The starting design is a 68-residue minibinder, built around three helices, that lies across a largely β-stranded face of the ATP synthase epsilon chain from Planctomycetota. All structures and binding outcomes described here come from computation, not experiment.

Target sequence: MATPIHCTVVTPNAISLEEKATYVSFEAWDGQVGVMPGASPFLTKLGTGVLTVKCATGSTVQILTDGGFAQMQGDNLTLLADSTVDISSIDVKQASALLADANQKAMAPGNTSLAARESVERAQRVAQAKVNAAGRRAGQRA

Starting binder sequence: SEEFEIDEDMERDELLEELARILRRFFPNDDLAEEFVEVFAKMNKRIQRHWLKPLIEFAEENRRERRQ

A model of the two together, with the target as the first chain:
């Protein structure tokens, strides 16, 4: 057996996840990334999406990550995430309401600052990702 | 652990500045470098101390070899 990946997810205030993994996948800014043990080093920006960790124990952990960066070096994969949400804690009704709200704001007329526009687009991406994750969560922590 | 208190705080601040400088050359644009530094700077000091030197070493090695 190859040496497992030491997968760590950190947020500003805490380590949200620390697992030994046989496979990790996540959404980078430019597409999906899968990491096997022994992967070459990299540093990439995260998009918004589900981190999936196939733990060495045989279990699977899924966390929604929103923004940040991922670094692989040696056997260590570290995600420095702006925020995380445990997939099992997502309220689909709340996520759908957030998505509807973000979509309305994105359709609003007028010229807003670049920062305000980017904030609305991020809210759309996050809300959409939560809705999608909640729809797939059966078989996770249901 | 005790001998690092003064040197670690100064070293950390210096290394964060060095990391920012290197990442501007590593990433394809300055926006990505600034985004990384903003994310990393929000992490608590324990996390920063643990990851900072490995990140700089990785970026230094790859900065010089940007041409592949």
């Amino acid at each position: 057996m190859a040496t497992p990946i030491h997968c760590t997810v950190v947020t500003p205030n805490a380590i949200s996840l620390e697992e030994k993994a046989t496979y990790v996948s996540f959404e980078a800014w430019d597409g999906q990334v899968g990491v096997m043990p022994g992967a070459s080093p990299f540093l990439t920006k995260l998009g918004t999406g589900v981190l999936t960790v196939k733990c060495a124990t045989g279990s699977t952990v899924q966390i929604l990550t929103d923004g940040g960066f991922a670094q692989m070096q040696g056997d260590n994969l570290t995600l420095l995430a702006d925020s995380t949400v445990d997939i099992s804690s997502i309220d689909v009704k709340q996520a759908s309401a957030l998505l509807a709200d973000a979509n309305q704001k994105a359709m609003a007329p007028g010229n807003t600052s670049l920062a305000a526009r980017e904030s609305v687009e991020r809210a759309q991406r996050v809300a959409q990702a939560k809705v999608n994750a909640a729809g797939r969560r059966a078989g996770q922590r249901a | 652990s005790e001998e690092f208190e003064i040197d670690e705080d100064m070293e950390r601040d210096e290394l964060l500045e060095e990391l920012a400088r290197i990442l501007r050359r590593f990433f394809p644009n300055d926006d990505l470098a600034e985004e990384f530094v903003e994310v990393f700077a929000k992490m608590n000091k324990r996390i920063q101390r643990h990851w900072l030197k490995p990140l700089i070493e990785f970026a230094e090695e790859n900065r010089r070899e940007r041409r592949q």

At the centre of the interface, the binder's F26, F27, F36, V39 and F40 cover a hydrophobic patch formed by the target's L43, F69 and L80. Beside them, binder L32 rests against target K45, which also forms a salt bridge with binder E35. In the loop after helix 2, M43 touches the target's T11, P12 and L80, and N44 makes a backbone-to-backbone hydrogen bond with P12. Helix 3 sets I47 against target V10, W51 against T78, L55 against Q71, and F58 against P41, F42 and L43.

Each candidate changes the current lead, the best design so far, and is compared with it. The starting design is the first to hold that role.

## Candidate 1: R46Q

With R46Q, the binder is predicted to hold the target about as tightly as the current lead does. Position 46, in helix 3, makes no lasting contact with the target as either arginine or glutamine, so removing its positive charge breaks no interaction across the interface. The neighbouring I47 picks up a contact with target A14, without evident benefit. The change is not kept.

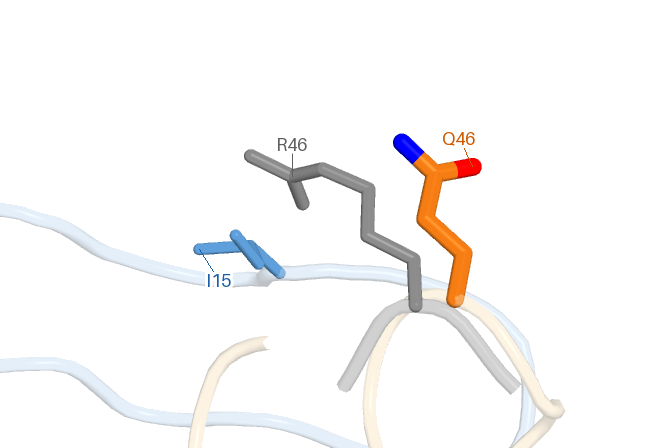
R46Q near target I15, with the old side chain in gray, the new one in orange and the target in blue. These views use one predicted model apiece and draw its polar contacts as dashes; a bond that most other predictions lack is treated as absent in the text.

## Candidate 2: M43F

The predicted consequence of M43F is stronger binding. The methionine in this binder loop touches the target's T11, P12 and L80; phenylalanine keeps all three and adds V10. Elsewhere, binder W51 also reaches V10 and I47 meets A14, while V39 eases away from G68. A broad, rigid ring probably fills this mostly nonpolar site better than a thin, flexible chain. This candidate becomes the current lead.

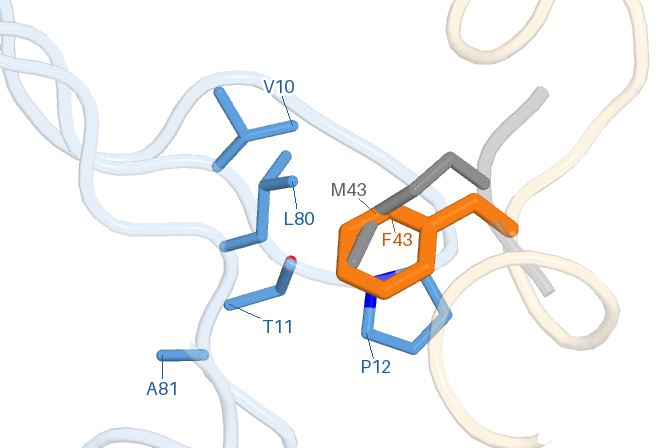
M43F among the target's V10, T11, P12, L80 and A81.

## Candidate 3: V39F

The change V39F leaves the binder's modelled grip much as it was. In the current lead, this helix 2 valine only grazes the target's G68, F69, L80 and D82. Phenylalanine settles against all four and reaches A81 too. The site evidently has room for a ring, but the contacts do not explain why the extra packing earns nothing. Valine is retained.

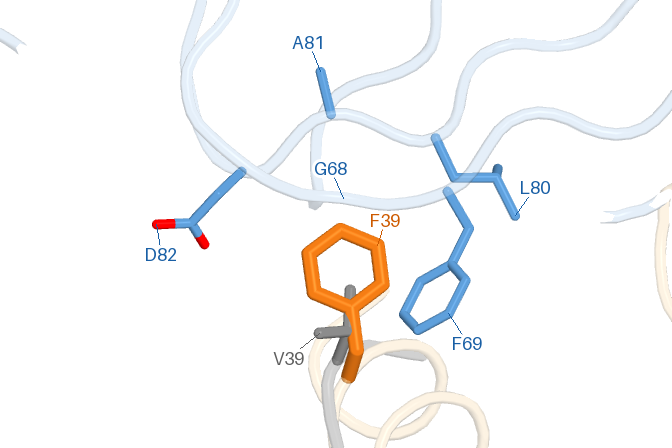
V39F beside the target's G68, F69, L80, A81 and D82.

## Candidate 4: D7S

In the modelled complex, the D7S variant binds about as favorably as the current lead. Residue 7 lies in a loop near the binder's N-terminus, and neither aspartate nor serine engages the target. Binder V39 regains its contact with target G68, but exchanging one small polar residue for another away from the interface seems to matter little. The change is set aside.

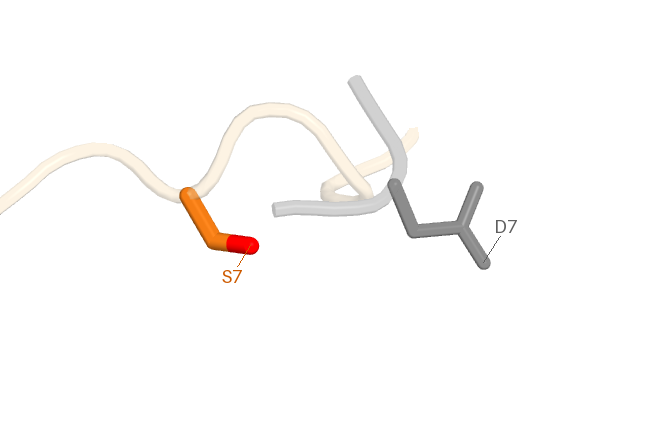
D7S, with the old binder laid onto the new pose and no target residue close enough to draw.

## Candidate 5: N44I

Under N44I, interaction with the target is predicted to be strongly disfavored. In the current lead, the backbone of this loop asparagine forms a hydrogen bond with the backbone of target P12, whereas the variant cannot be placed on the target with confidence. Since that bond does not use the side chain, the cause is probably indirect. Asparagine often stabilizes turns and helix starts, and the branched, nonpolar isoleucine may distort the loop that presents binder F43. N44 stays.

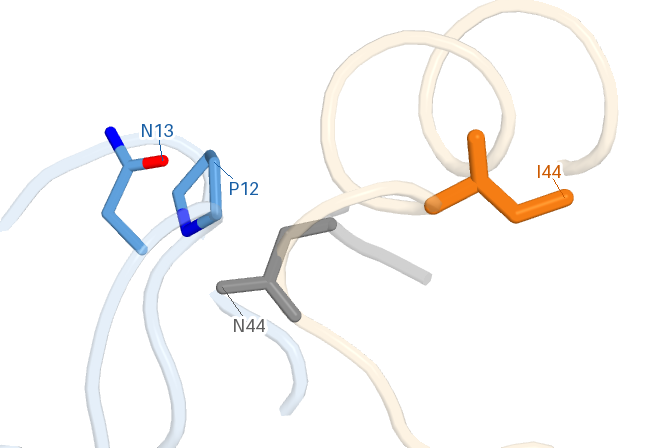
N44I near target P12 and N13, with the variant laid onto the earlier design's pose.

## Candidate 6: V39P and E61Q

With V39P and E61Q together, the binder is predicted to hold the target far more loosely. Binder V39 lightly touches the target's G68, F69, L80 and D82, and E61 in helix 3 brushes Q73; no reliable pose emerges once they are replaced. Proline lacks the amide hydrogen needed within a helix, making disruption of helix 2 the likelier cause, although the two changes are not separated. Neither is kept.

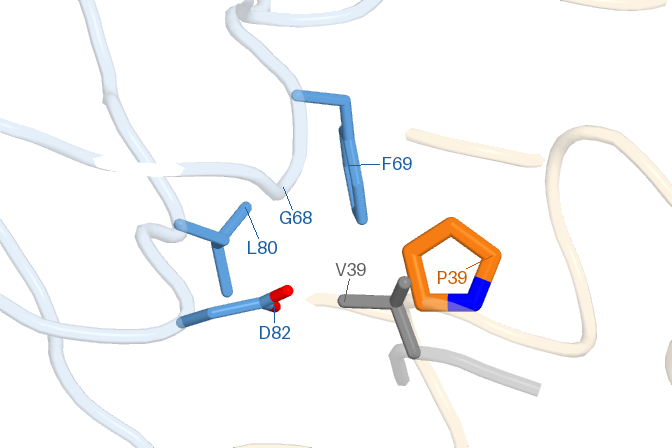
V39P beside the target's G68, F69, L80 and D82.

## Candidate 7: E35Q

The expected consequence of E35Q is essentially preserved binding. The glutamate in helix 2 forms a salt bridge with target K45 and leans on F69. Glutamine gives up the charge and the F69 contact but forms a hydrogen bond with the same lysine. A neutral polar partner thus appears sufficient for K45, perhaps because water already weakens a salt bridge at the rim of an interface. The current lead keeps E35.

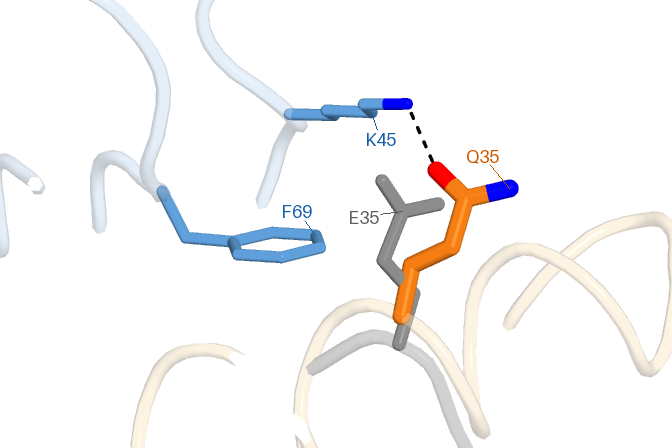
E35Q next to target K45 and F69.

## Candidate 8: V39E and F40Y

The paired changes V39E and F40Y loosen the binder's modelled grip. Both lie in helix 2, where V39 skims the target surface around G68 and D82, and F40 presses on target L80. The variant's position on the target is uncertain. Glutamate would bring a negative charge close to D82, while tyrosine would add a hydroxyl to a hydrophobic contact. Either could be costly, and both changes are dropped.

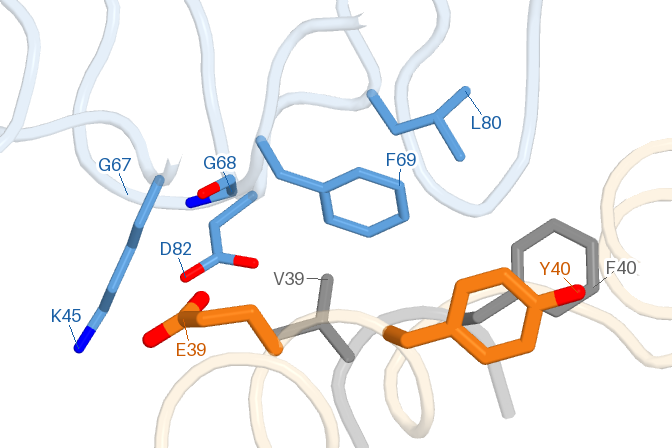
V39E and F40Y with the target's K45, G67, G68, F69, L80 and D82.

## Candidate 9: F43L

In the computed comparison, the F43L variant binds less favorably than the current lead. The binder's phenylalanine spans the target's V10, T11, P12 and L80, and with leucine no dependable pose is found. Methionine and leucine are both hydrophobic, yet both fall short of phenylalanine, which suggests that this site rewards the reach and flat face of the ring. F43 remains.

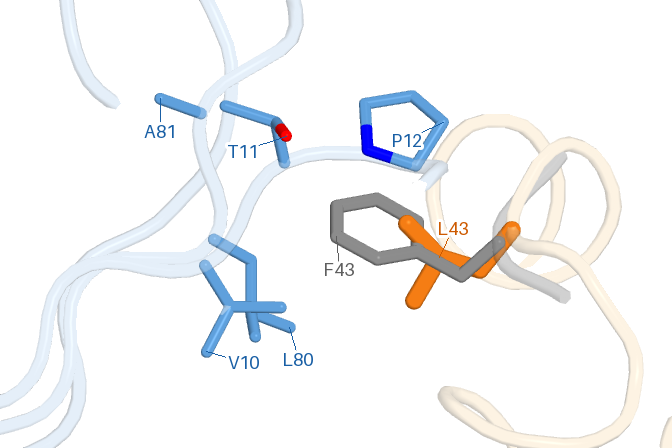
The binder's F43L change among the target's V10, T11, P12, L80 and A81.

## Candidate 10: F36T

Under F36T, interaction with the target is expected to be disfavored. In the current lead, F36 projects from helix 2 onto the target's L43 and F69; the threonine variant has no well-defined placement. Threonine brings a hydroxyl into nonpolar surroundings, and its β-branched side chain is poorly suited to a helix. Either property might account for the result. The change is discarded.

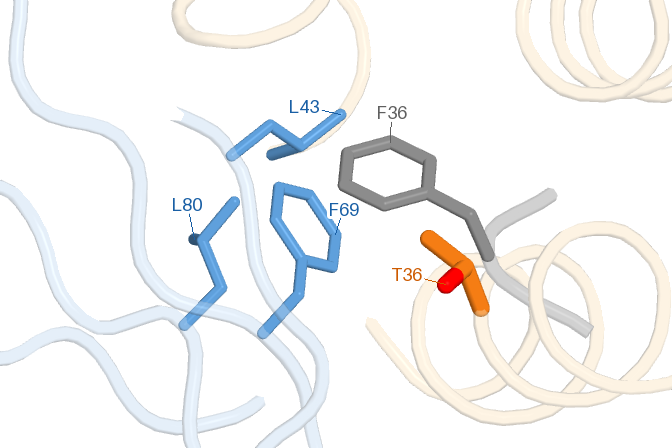
F36T facing the target's L43, F69 and L80.

## Candidate 11: E35M and N44E

Carrying E35M and N44E, the binder is predicted to attach more loosely. The changes affect the residue that pairs with target K45 and the one whose backbone meets target P12, and the resulting complex is not confidently modelled. Methionine cannot offer the lysine the polar partnership that glutamate and glutamine do, while glutamate at 44 may unsettle the loop, as proposed for isoleucine. Their shares of the loss are unknown, and neither is adopted.

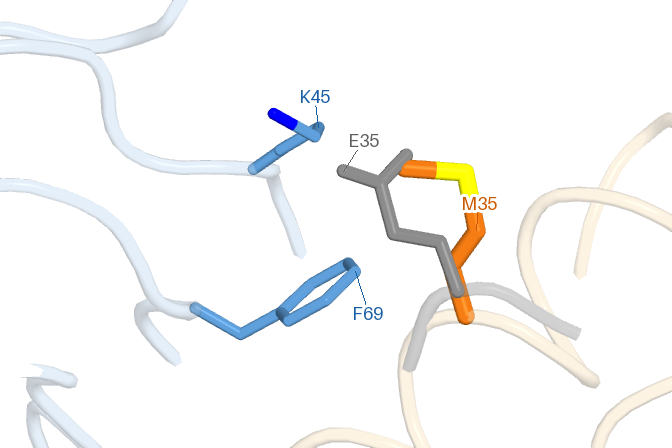
E35M next to target K45 and F69.

## Candidate 12: F58D

The computed consequence of F58D is weaker binding. From helix 3, the phenylalanine covers the target's P41, F42, L43 and Q73. With aspartate, no trustworthy pose remains. A short, charged side chain cannot supply the same nonpolar surface and is costly to shield from water, so the binder probably loses an anchor at this end of the site. F58 is retained.

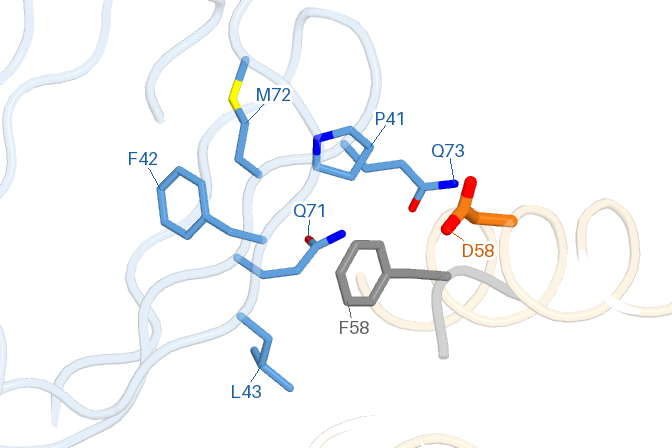
F58D against the target's P41, F42, L43, Q71, M72 and Q73.

## Candidate 13: F27V and F36T

When the binder is altered by F27V and F36T, its predicted grip slackens. F27, in the loop after helix 1, shares the target's L43 and F69 with F36, and replacing both rings leaves the pose unresolved. Valine offers less surface for that patch, but F36T is already unfavorable alone, so this pair says little about position 27 itself. The current lead stands.

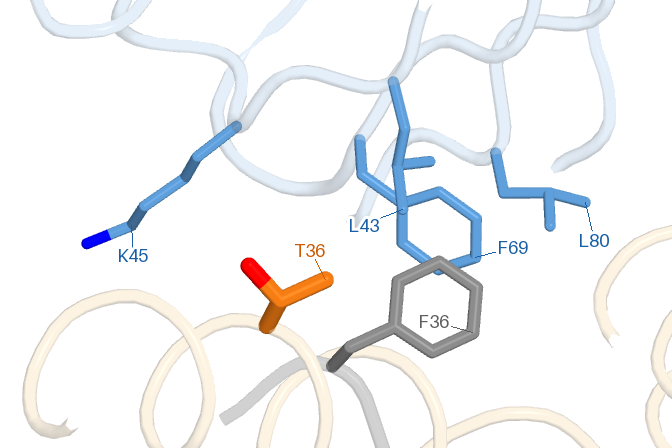
F36T with the target's L43, K45, F69 and L80.

## Candidate 14: L23Q and E35W

In the modelled complex, the variant with L23Q and E35W binds less favorably than the current lead. Binder L23, in helix 1, just reaches target L43, while E35 contacts K45 and F69. The variant yields no convincing arrangement with the target. Glutamine may disturb the nonpolar packing around helix 1, and tryptophan replaces the lysine's charged partner with a bulky ring. The effects cannot be told apart, and neither change is kept.

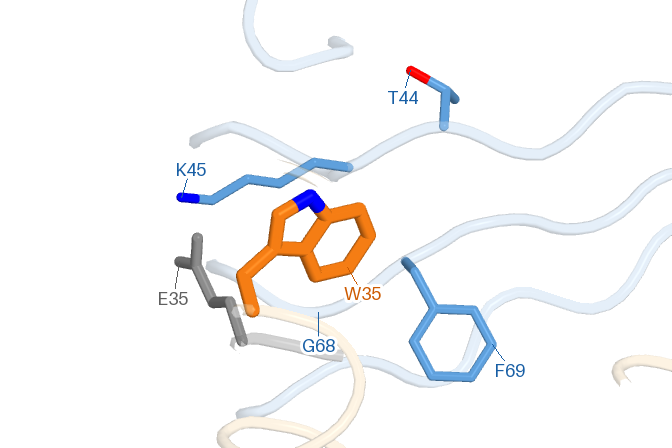
E35W near the target's T44, K45, G68 and F69.

## Candidate 15: F36A

Under F36A, interaction with the target is predicted to be strongly favored. Where phenylalanine touches the target's L43 and F69, alanine contacts K45 and F69, and the surrounding interface rearranges. Helix 1 now brings L19 onto target F69 and L23 firmly onto L43, while binder F27 gains target T44. Binder F27 and E35 both lose F69, and the backbone bond between N44 and target P12 disappears.

A plausible reading is that the large ring props the two surfaces apart, and that removing it lets helix 1 settle onto the patch. Threonine also makes room, but only alanine combines small size with a nonpolar, helix-friendly side chain. The result further suggests that the bond to P12 is dispensable in this pose. This candidate becomes the current lead.

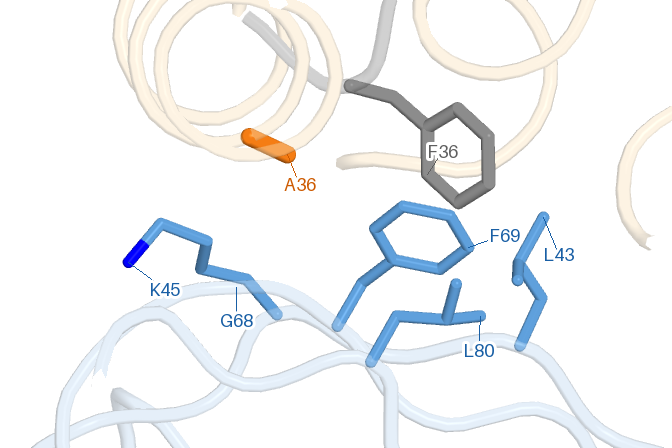
F36A with the target's L43, K45, G68, F69 and L80.

## Candidate 16: A33V and I47M

With A33V and I47M, the binder is predicted to hold the target more tightly. Position 33, in helix 2, has no persistent target contact before or after, and position 47, in helix 3, only skirts target V10 as either isoleucine or methionine. The contacts do not explain the gain, and neither change can be credited alone. Both are carried into the current lead.

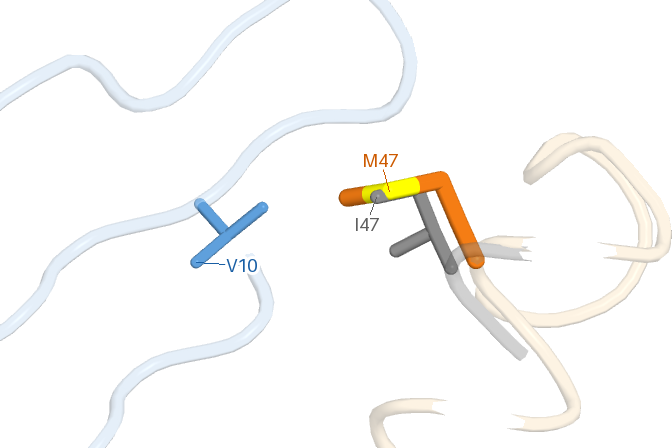
I47M beside target V10.

## Candidate 17: E65R

The predicted consequence of E65R is much weaker binding. E65 lies in the binder's C-terminal loop and makes no regular contact with the target, yet the arginine variant has no reliable pose. Reversing a charge in an already arginine-rich tail might disturb the binder itself, but the contacts offer no explanation. E65 stays.

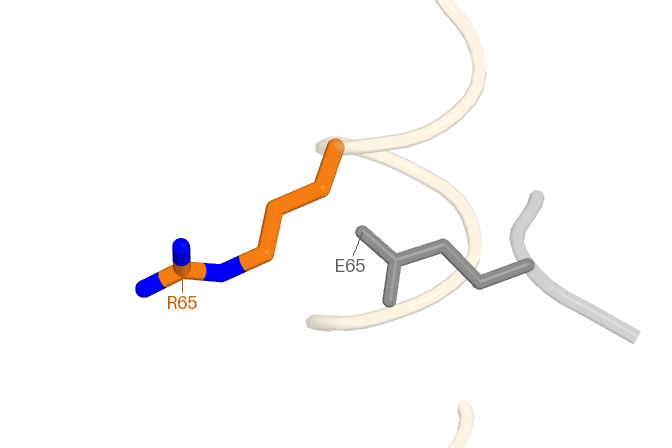
E65R, with the variant laid onto the earlier design's pose and no target residue near enough to draw.

## The final design

Candidate 16 is the best design overall. It carries A33V, F36A, M43F and I47M, has a confidently modelled interface, and is predicted to bind far better than the starting design.

Final binder sequence: SEEFEIDEDMERDELLEELARILRRFFPNDDLVEEAVEVFAKFNKRMQRHWLKPLIEFAEENRRERRQ

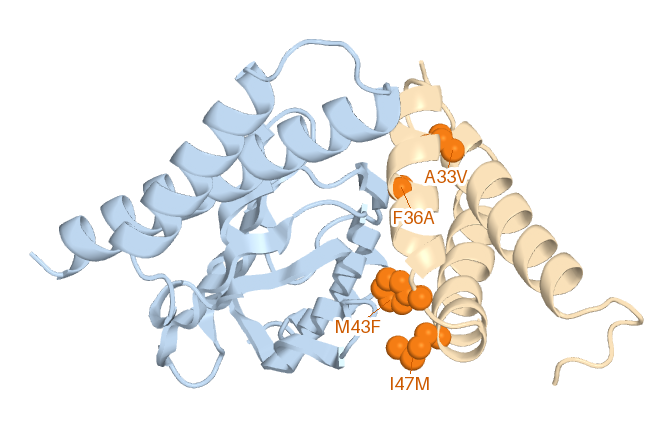
The whole final complex, with the target in pale blue, the binder in pale orange and the side chains that differ from the start as orange spheres.

## What the target wants from a binder

The predictions favor close, nonpolar coverage of the target's L43, F69 and L80, supplied by binder L19, L23, F26, F27, F40 and L55, with a small alanine at 36 apparently letting them seat. On either side they favor aromatic anchors: F43 over the target's V10, T11, P12 and L80, and F58 over P41, F42, L43 and Q73. Binder W51, never varied, covers the target's T8, V10, T78 and L80.

At the rim, target K45 accepts glutamate or glutamine at binder position 35, and position 39 tolerates valine or phenylalanine, as tested before F36A. The final model also pairs binder K42 with target D82, binder E61 with Q73, and the backbone of binder P54 with Q71, although none of these links is tested alone.

The predictions argue against threonine at 36, leucine at 43, aspartate at 58, isoleucine at 44 and, for unclear reasons, arginine at 65. Proline or glutamate at 39 and nonpolar residues at 35 are also suspect, though seen only in paired changes. Overall, the favored binder keeps its flanking aromatic rings and polar rim while avoiding excess bulk at the centre.